The target is the bleomycin resistance protein from an unclassified Leptolyngbya.

Target sequence: MIASDRPFQITALSPILSVADVERAIAFYCDYLGFTQRFLMPDTSYGIVELQGHPLHLSRPEDPSILVPAQNQSCIYIAVTGIEALWAQIEAAKPPTRVFPLSDRPWGMKEFGVIDPDGCLIRVGEAS

Starting minibinder sequence: SKEIYHPLGLRFTDPEELEELIRVFDDFLEAIERYQEDGGKDSAELYRAHRRFRRLRERVAREQ

The two are predicted to dock like this:
């Protein structure tokens, strides 16, 4: 194996989602997607949830007009192993939002999707 | 694939503005850590750092 010649290492990639209600978003990710709350501002304007060491940041903007694009266009892709087990947990939790059931995709992935309360599409995939 | 819009994902036309946003965000993350390590006893720096980050992030978003 060639030793790495890269002068840097990626240690994390953490999106920041704009949401209308940070506590509601935290509850959704924790209750239905298995995340754990790591931080919440005392005024509830910003929160951090985490799953298996991967943080997701949730921000309530002061200017609510910022939410219109986020509510229509946001997407996060989560690559996993053991997607059947994860799907079974999410299906059993019965999230109250739109769900796209686990299926095989033409690009060689098995995937499912869940819409969060602010309209963000959480896509989860595993190489088939 | 759909384009994702949020303050860090928006188009940046000014490199100095991007560098400032990164620095202000790093300061906010450090403030979160210090706040949590101190058991939440002093929130003044946390609120200052959050306000700086939030205002700059939203300014950048509006400039699009």
């Amino acid at each position: 194996m060639i030793a790495s010649d890269r002068p840097f290492q990626i240690t994390a990639l953490s999106p920041i989602l704009s949401v209308a209600d940070v506590e509601r978003a935290i509850a959704f990710y924790c209750d239905y997607l298995g995340f754990t709350q790591r931080f919440l501002m005392p005024d509830t304007s910003y929160g951090i949830v985490e799953l298996q060491g991967h943080p997701l940041h949730l921000s309530r903007p002061e200017d609510p007009s910022i939410l219109v694009p986020a509510q229509n266009q946001s997407c996060i892709y989560i690559a996993v192993t053991g997607i059947e087990a994860l799907w079974a947990q999410i299906e059993a939790a019965k999230p109250p939002t739109r769900v796209f059931p686990l299926s095989d995709r033409p690009w060689g992935m098995k995937e499912f999707g869940v819409i969060d309360p602010d309209g963000c599409l959480i896509r989860v995939g595993e190489a088939s | 694939s759909k384009e994702i819009y949020h303050p860090l994902g928006l188009r940046f036309t000014d490199p100095e503005e991007l560098e400032e946003l990164i620095r202000v965000f790093d300061d906010f993350l450090e403030a979160i850590e210090r706040y949590q390590e101190d058991g939440g006893k002093d929130s003044a720096e946390l609120y200052r750092a959050h306000r700086r980050f939030r205002r700059l992030r939203e300014r950048v978003a509006r400039e699009q």

All structures and binding outcomes described here come from calculation, not from experiment.

## Trial 1

The starting design, the first parent, receives E3R+F28M+Y47M. Binder Glu3 grazes target Gln73, Phe28 rests against target Met41 and Tyr46, and Tyr47 covers target Met41, Pro42 and Asp43, hydrogen-bonding to the Asp43 backbone.

Predicted affinity falls, and the parent stays. The variant cannot be placed reliably on the target. Losing two aromatic rings and a hydrogen bond is a plausible cause.

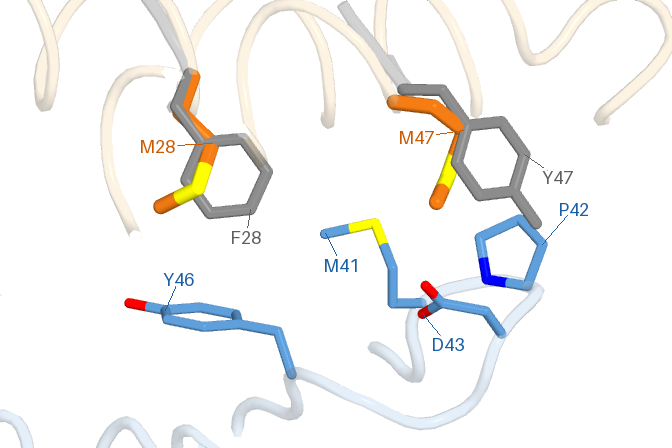
Y47M and F28M beside target Met41, Pro42, Asp43 and Tyr46, with old side chains gray, new ones orange and target residues blue. Throughout, dashed lines are the polar contacts of just the one model drawn; the discussion ignores those that don't recur across predictions.

## Trial 2

E3P+H6E replaces binder loop residue Glu3 and strand residue His6, which only brush target Gln73 and Ile16, respectively.

The prediction is essentially unchanged, so the parent remains. Neither new residue keeps a contact, suggesting that those light touches matter little.

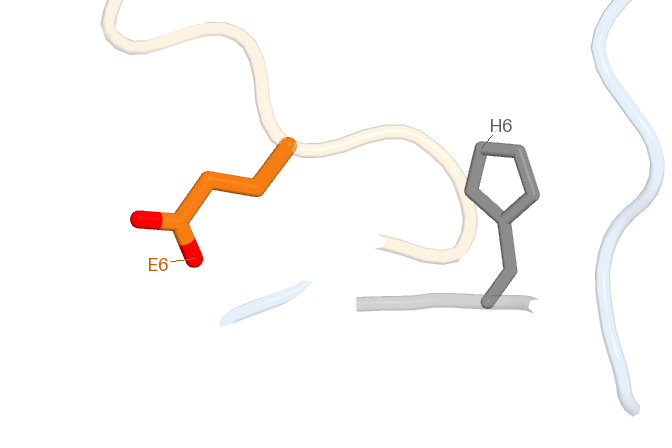
H6E, with the old binder overlaid on the new pose and no target residue close enough to draw.

## Trial 3

In P7Y+L18H+R57Y, only binder Arg57, in helix 2, starts with steady contacts: it lies against target Ile16 and hydrogen-bonds to target Ser18.

The variant comes out ahead in the prediction and becomes the parent. Tyr57 keeps the Ile16 contact without the hydrogen bond, while Tyr7 and His18 make no lasting contact. A ring may suit this nonpolar spot better than a charge, although R57Y is not tested alone.

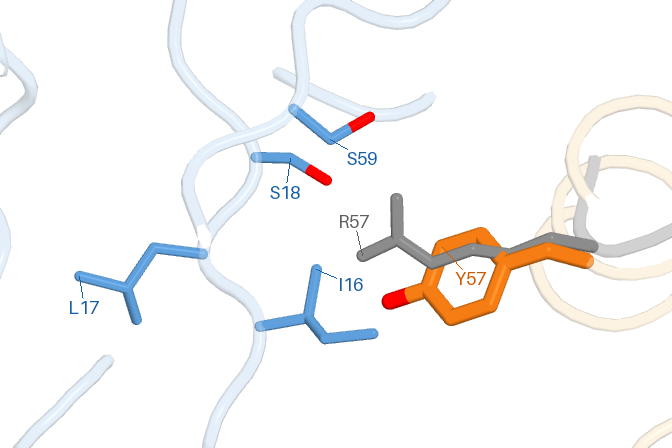
R57Y beside target Ile16, Leu17, Ser18 and Ser59.

## Trial 4

I4V+H6E alters a loop and a strand position near the binder's N terminus, neither steadily touching the target.

Predicted affinity rises sharply, and both mutations are carried forward. The new side chains also stay off the target, but binder Arg54 gains a salt bridge to target Glu62. That pairing may contribute, though the contacts do not show how the mutations produce it.

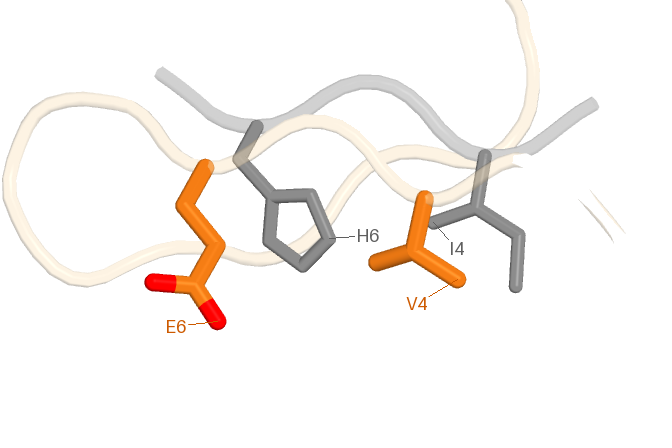
I4V and H6E, with no target residue near enough to show.

## Trial 5

F25H+I32F changes helix 1, where binder Phe25 meets target Ile16 and His57, and Ile32 meets target Phe39.

The calculation strongly disfavors the pair, which is dropped. No dependable pose emerges. Histidine may be too polar beside Ile16, or phenylalanine too bulky beside Phe39.

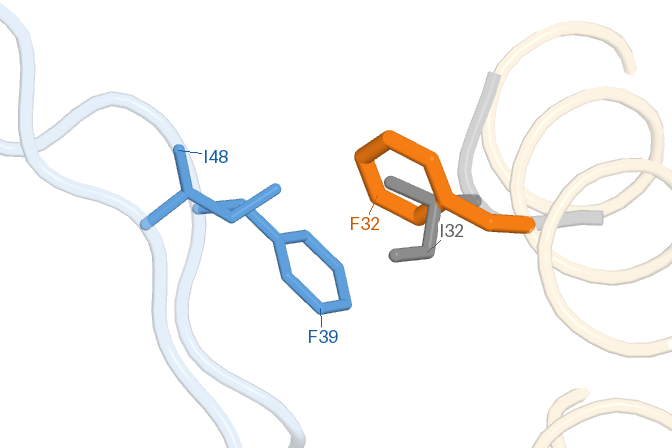
I32F beside target Phe39 and Ile48.

## Trial 6

F53W+Y57F exchanges two rings in helix 2. Both originals touch target Ile16, and Phe53 also touches target Tyr46.

This variant comes out far behind in the prediction. Trp53 keeps both partners and adds target Ser59, but Phe57 leaves Ile16 and only skims target Ser18. Binder Phe25 loses target His57, and the Arg54 salt bridge disappears. The larger indole may displace its neighbors, or the tyrosine hydroxyl may matter.

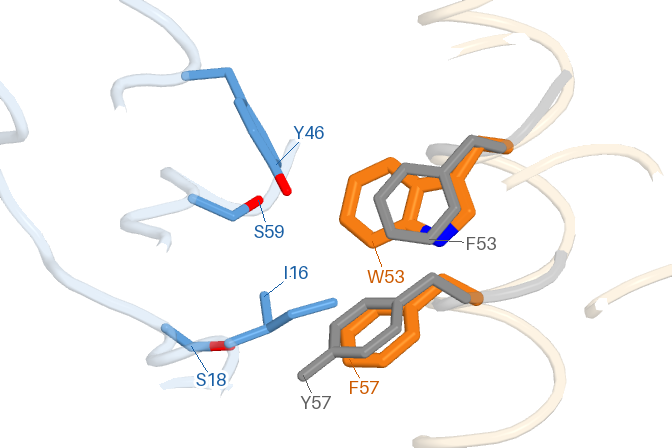
F53W and Y57F beside target Ile16, Ser18, Tyr46 and Ser59.

## Trial 7

F25L+R62I replaces the binder ring lying on target Ile16 and His57, along with Arg62 in helix 2, which contacts target Ile66 and forms a salt bridge with target Asp63.

Predicted affinity falls, and neither mutation is kept. Leu25 has no stable partner, while Ile62 touches Asp63 and Ile66 but cannot pair charges. Either loss could explain the decline.

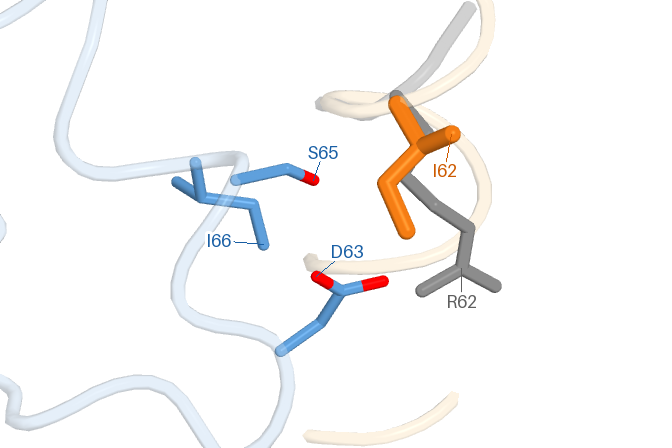
R62I beside target Asp63, Ser65 and Ile66.

## Trial 8

I32R+E58L+R62A changes the binder residues on target Phe39 and Asp63. Among them, Glu58 in helix 2 nestles against target Pro61, Glu62 and Ile66 and hydrogen-bonds to the backbone of Glu62 and Asp63.

The set is heavily disfavored by the calculation, and its placement is uncertain. Likely costs include a charge at a nonpolar contact and the removal of both hydrogen bonds and a salt bridge.

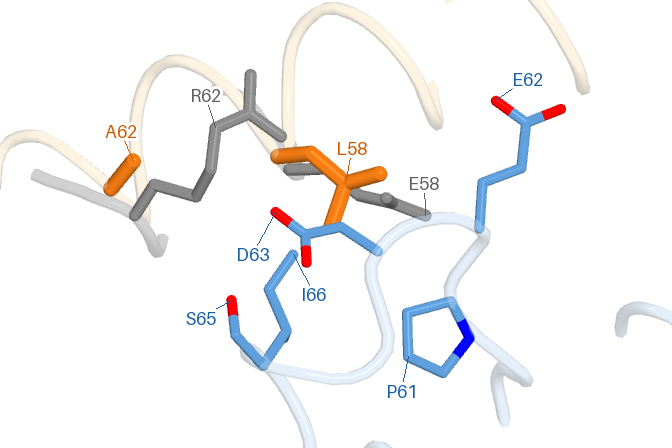
E58L and R62A, overlaid on the parent's pose, beside target Pro61, Glu62, Asp63, Ser65 and Ile66.

## Trial 9

E3P+E19A removes two binder glutamates, from a loop and helix 1, neither in steady contact with the target.

Predicted affinity rises, making this the new parent. Pro3 and Ala19 form no lasting contacts, but binder Arg54 gives up its hydrogen bond to the target Arg60 backbone and its closeness to that residue's positive charge. Reduced repulsion may be the benefit, though the link is indirect.

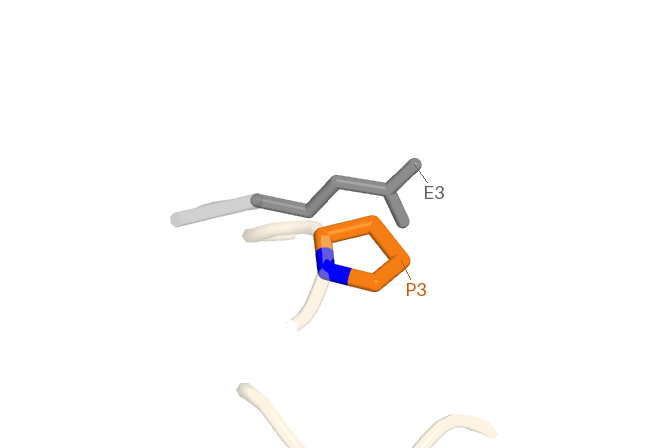
E3P, with no target residue within drawing distance.

## Trial 10

D26E+E33D lengthens one acidic side chain and shortens another in helix 1. Neither original holds a target contact.

The variant ties with the parent in the prediction and is not adopted. Both positions remain uninvolved and keep their charge, which probably explains the tie.

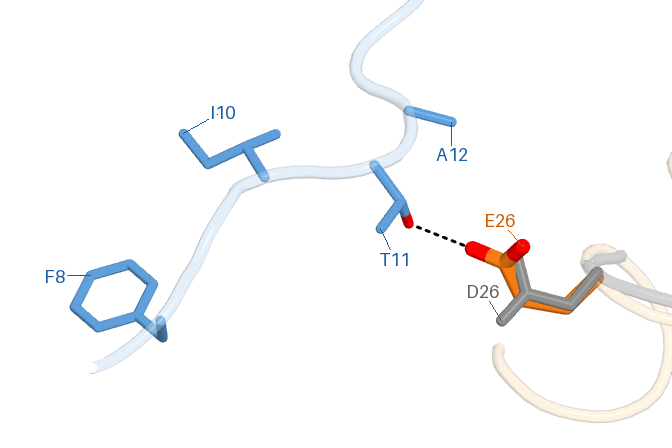
D26E with target Phe8, Ile10, Thr11 and Ala12.

## Trial 11

I22L+I32K+Y57F alters binder Ile22, which lacks a steady partner, Ile32 on target Phe39, and Tyr57 on target Ile16.

Predicted affinity falls steeply, with no trustworthy pose. Lysine, like arginine, probably suits Phe39 poorly, but Y57F also appears in trial 6 and may share responsibility.

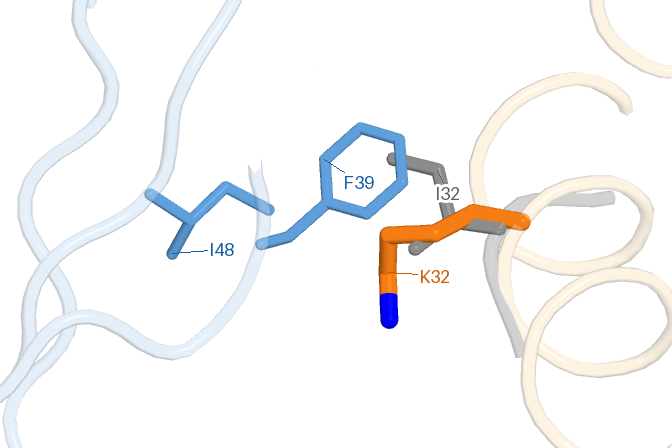
I32K beside target Phe39 and Ile48.

## Trial 12

Y7F+D26N+L29R changes one strand position and two in helix 1. Only binder Leu29 reaches the target, lightly, at His57.

The variant comes out behind in the prediction. None of the new residues holds a contact, binder Arg62 loses target Ile66, and binder Arg54 regains both its hydrogen bond and its charge proximity to target Arg60. This fits the repulsion proposed in trial 9 without proving it.

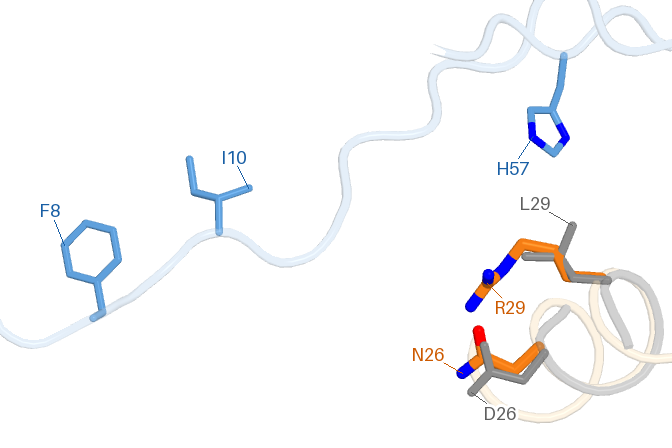
L29R and D26N with target Phe8, Ile10 and His57.

## Trial 13

I32A+E58D shortens binder Ile32, on target Phe39, and Glu58, bonded to the target backbone at Glu62 and Asp63.

The calculation strongly favors the parent and finds no secure placement for the variant. Alanine may leave Phe39 uncovered, and aspartate, despite keeping the charge, may not reach the backbone.

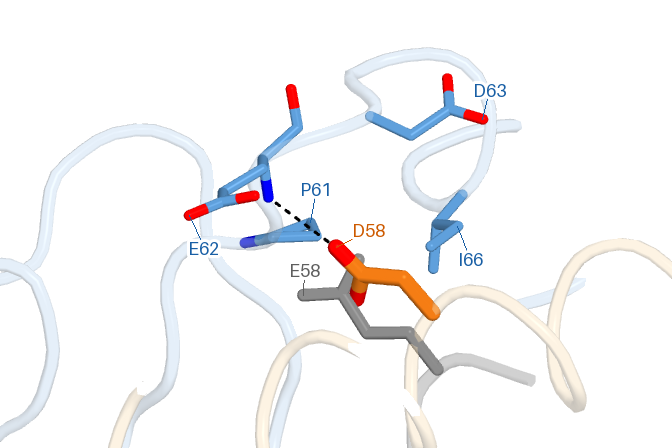
E58D beside target Pro61, Glu62, Asp63 and Ile66.

## Trial 14

R23F+E58G replaces binder Arg23, a helix 1 residue without steady contacts, and Glu58, which grips the target's Pro61–Asp63 loop.

Predicted affinity falls a long way, and the pose is unresolved. Glycine is the likelier cause, since it removes the bonding side chain and tends to destabilize helices.

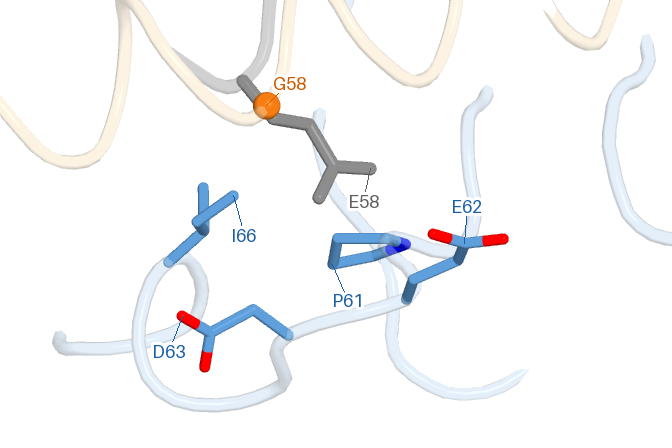
E58G beside target Pro61, Glu62, Asp63 and Ile66.

## Trial 15

A19S+E58K+R62H changes the binder's noncontacting Ala19, together with Glu58 and Arg62, which both engage target Asp63 and Ile66.

The variant lands far behind in the prediction, without a credible pose. Lysine cannot accept hydrogen bonds from backbone amides, and mostly neutral histidine is a poor salt-bridge partner, so both attachments probably suffer.

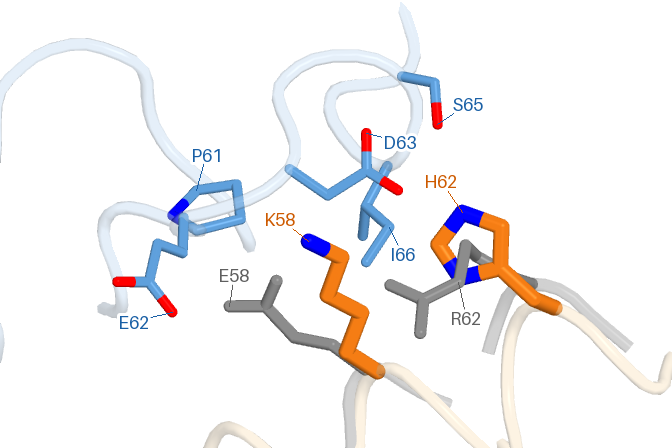
E58K and R62H, overlaid on the parent's pose, beside target Pro61, Glu62, Asp63, Ser65 and Ile66.

## Trial 16

R23M+F28H+E58I replaces the binder's noncontacting Arg23, Phe28 on target Met41 and Tyr46, and Glu58 on the target's Pro61–Asp63 loop.

The combination is strongly disfavored by the calculation, and no clear binding arrangement appears. Mismatched polarity is a reasonable explanation: histidine enters a nonpolar patch, while isoleucine replaces a hydrogen-bond acceptor.

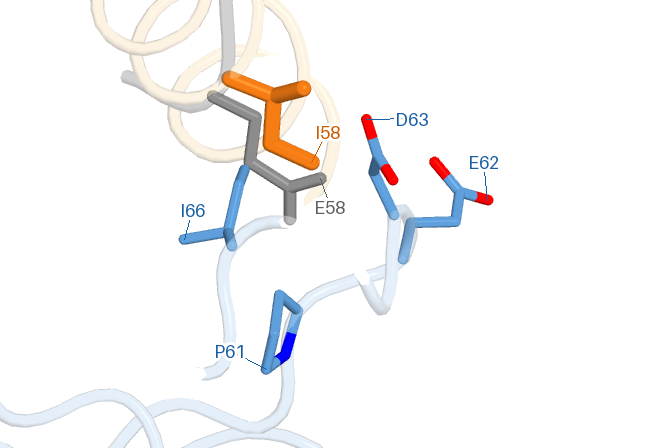
E58I, overlaid on the parent's pose, beside target Pro61, Glu62, Asp63 and Ile66.

## Trial 17

F25L+A61M alters binder Phe25, on target Ile16 and His57, and Ala61 in helix 2, on target Ile66.

Predicted affinity falls sharply, so the parent stands. Leu25 again loses its contacts, while Met61 retains Ile66. The drop exceeds that in trial 7, perhaps because methionine crowds its site, but the parents differ and the contacts do not settle it.

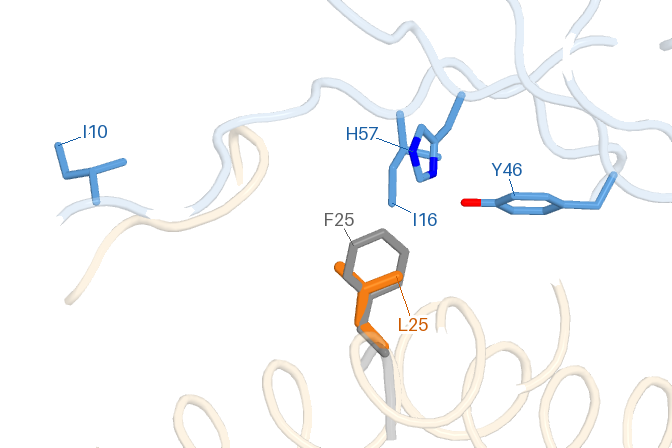
F25L beside target Ile10, Ile16, Tyr46 and His57.

## What the target wants

The best design comes from trial 9 and carries E3P+I4V+H6E+P7Y+L18H+E19A+R57Y. Its predicted affinity is far above the starting design's, and its interface is modelled with confidence.

Final sequence: SKPVYEYLGLRFTDPEEHAELIRVFDDFLEAIERYQEDGGKDSAELYRAHRRFRRLYERVAREQ

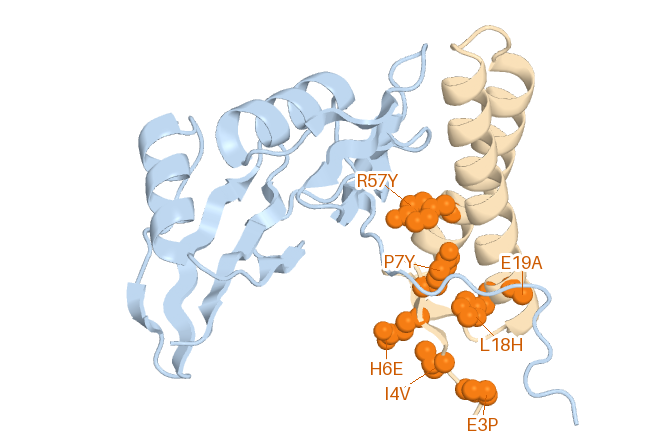
The final complex, with the target pale blue, the binder pale orange and side chains that differ from the start as orange spheres.

The predictions favor a broad nonpolar binder face. Aromatic Phe25, Phe53 and Tyr57 surround target Ile16, while Phe28 and Tyr47 cover target Met41. Medium-sized, hydrophobic Ile32 sits on target Phe39, alongside the binder's untested Tyr35, Gln36 and Leu46.

At the target's Pro61–Asp63 loop, they favor polar partners: binder Glu58 for backbone hydrogen bonds, and Arg54 and Arg62 for salt bridges to target Glu62 and Asp63, with Arg54 kept clear of target Arg60.

They disfavor variants that replace the interface rings, make position 32 charged, larger or smaller, or substitute Glu58, even with aspartate. These preferences are inferred from mutations made in groups. Six of the seven retained mutations make no steady target contact, so the predictions favor preserving the interface core while varying the positions outside it.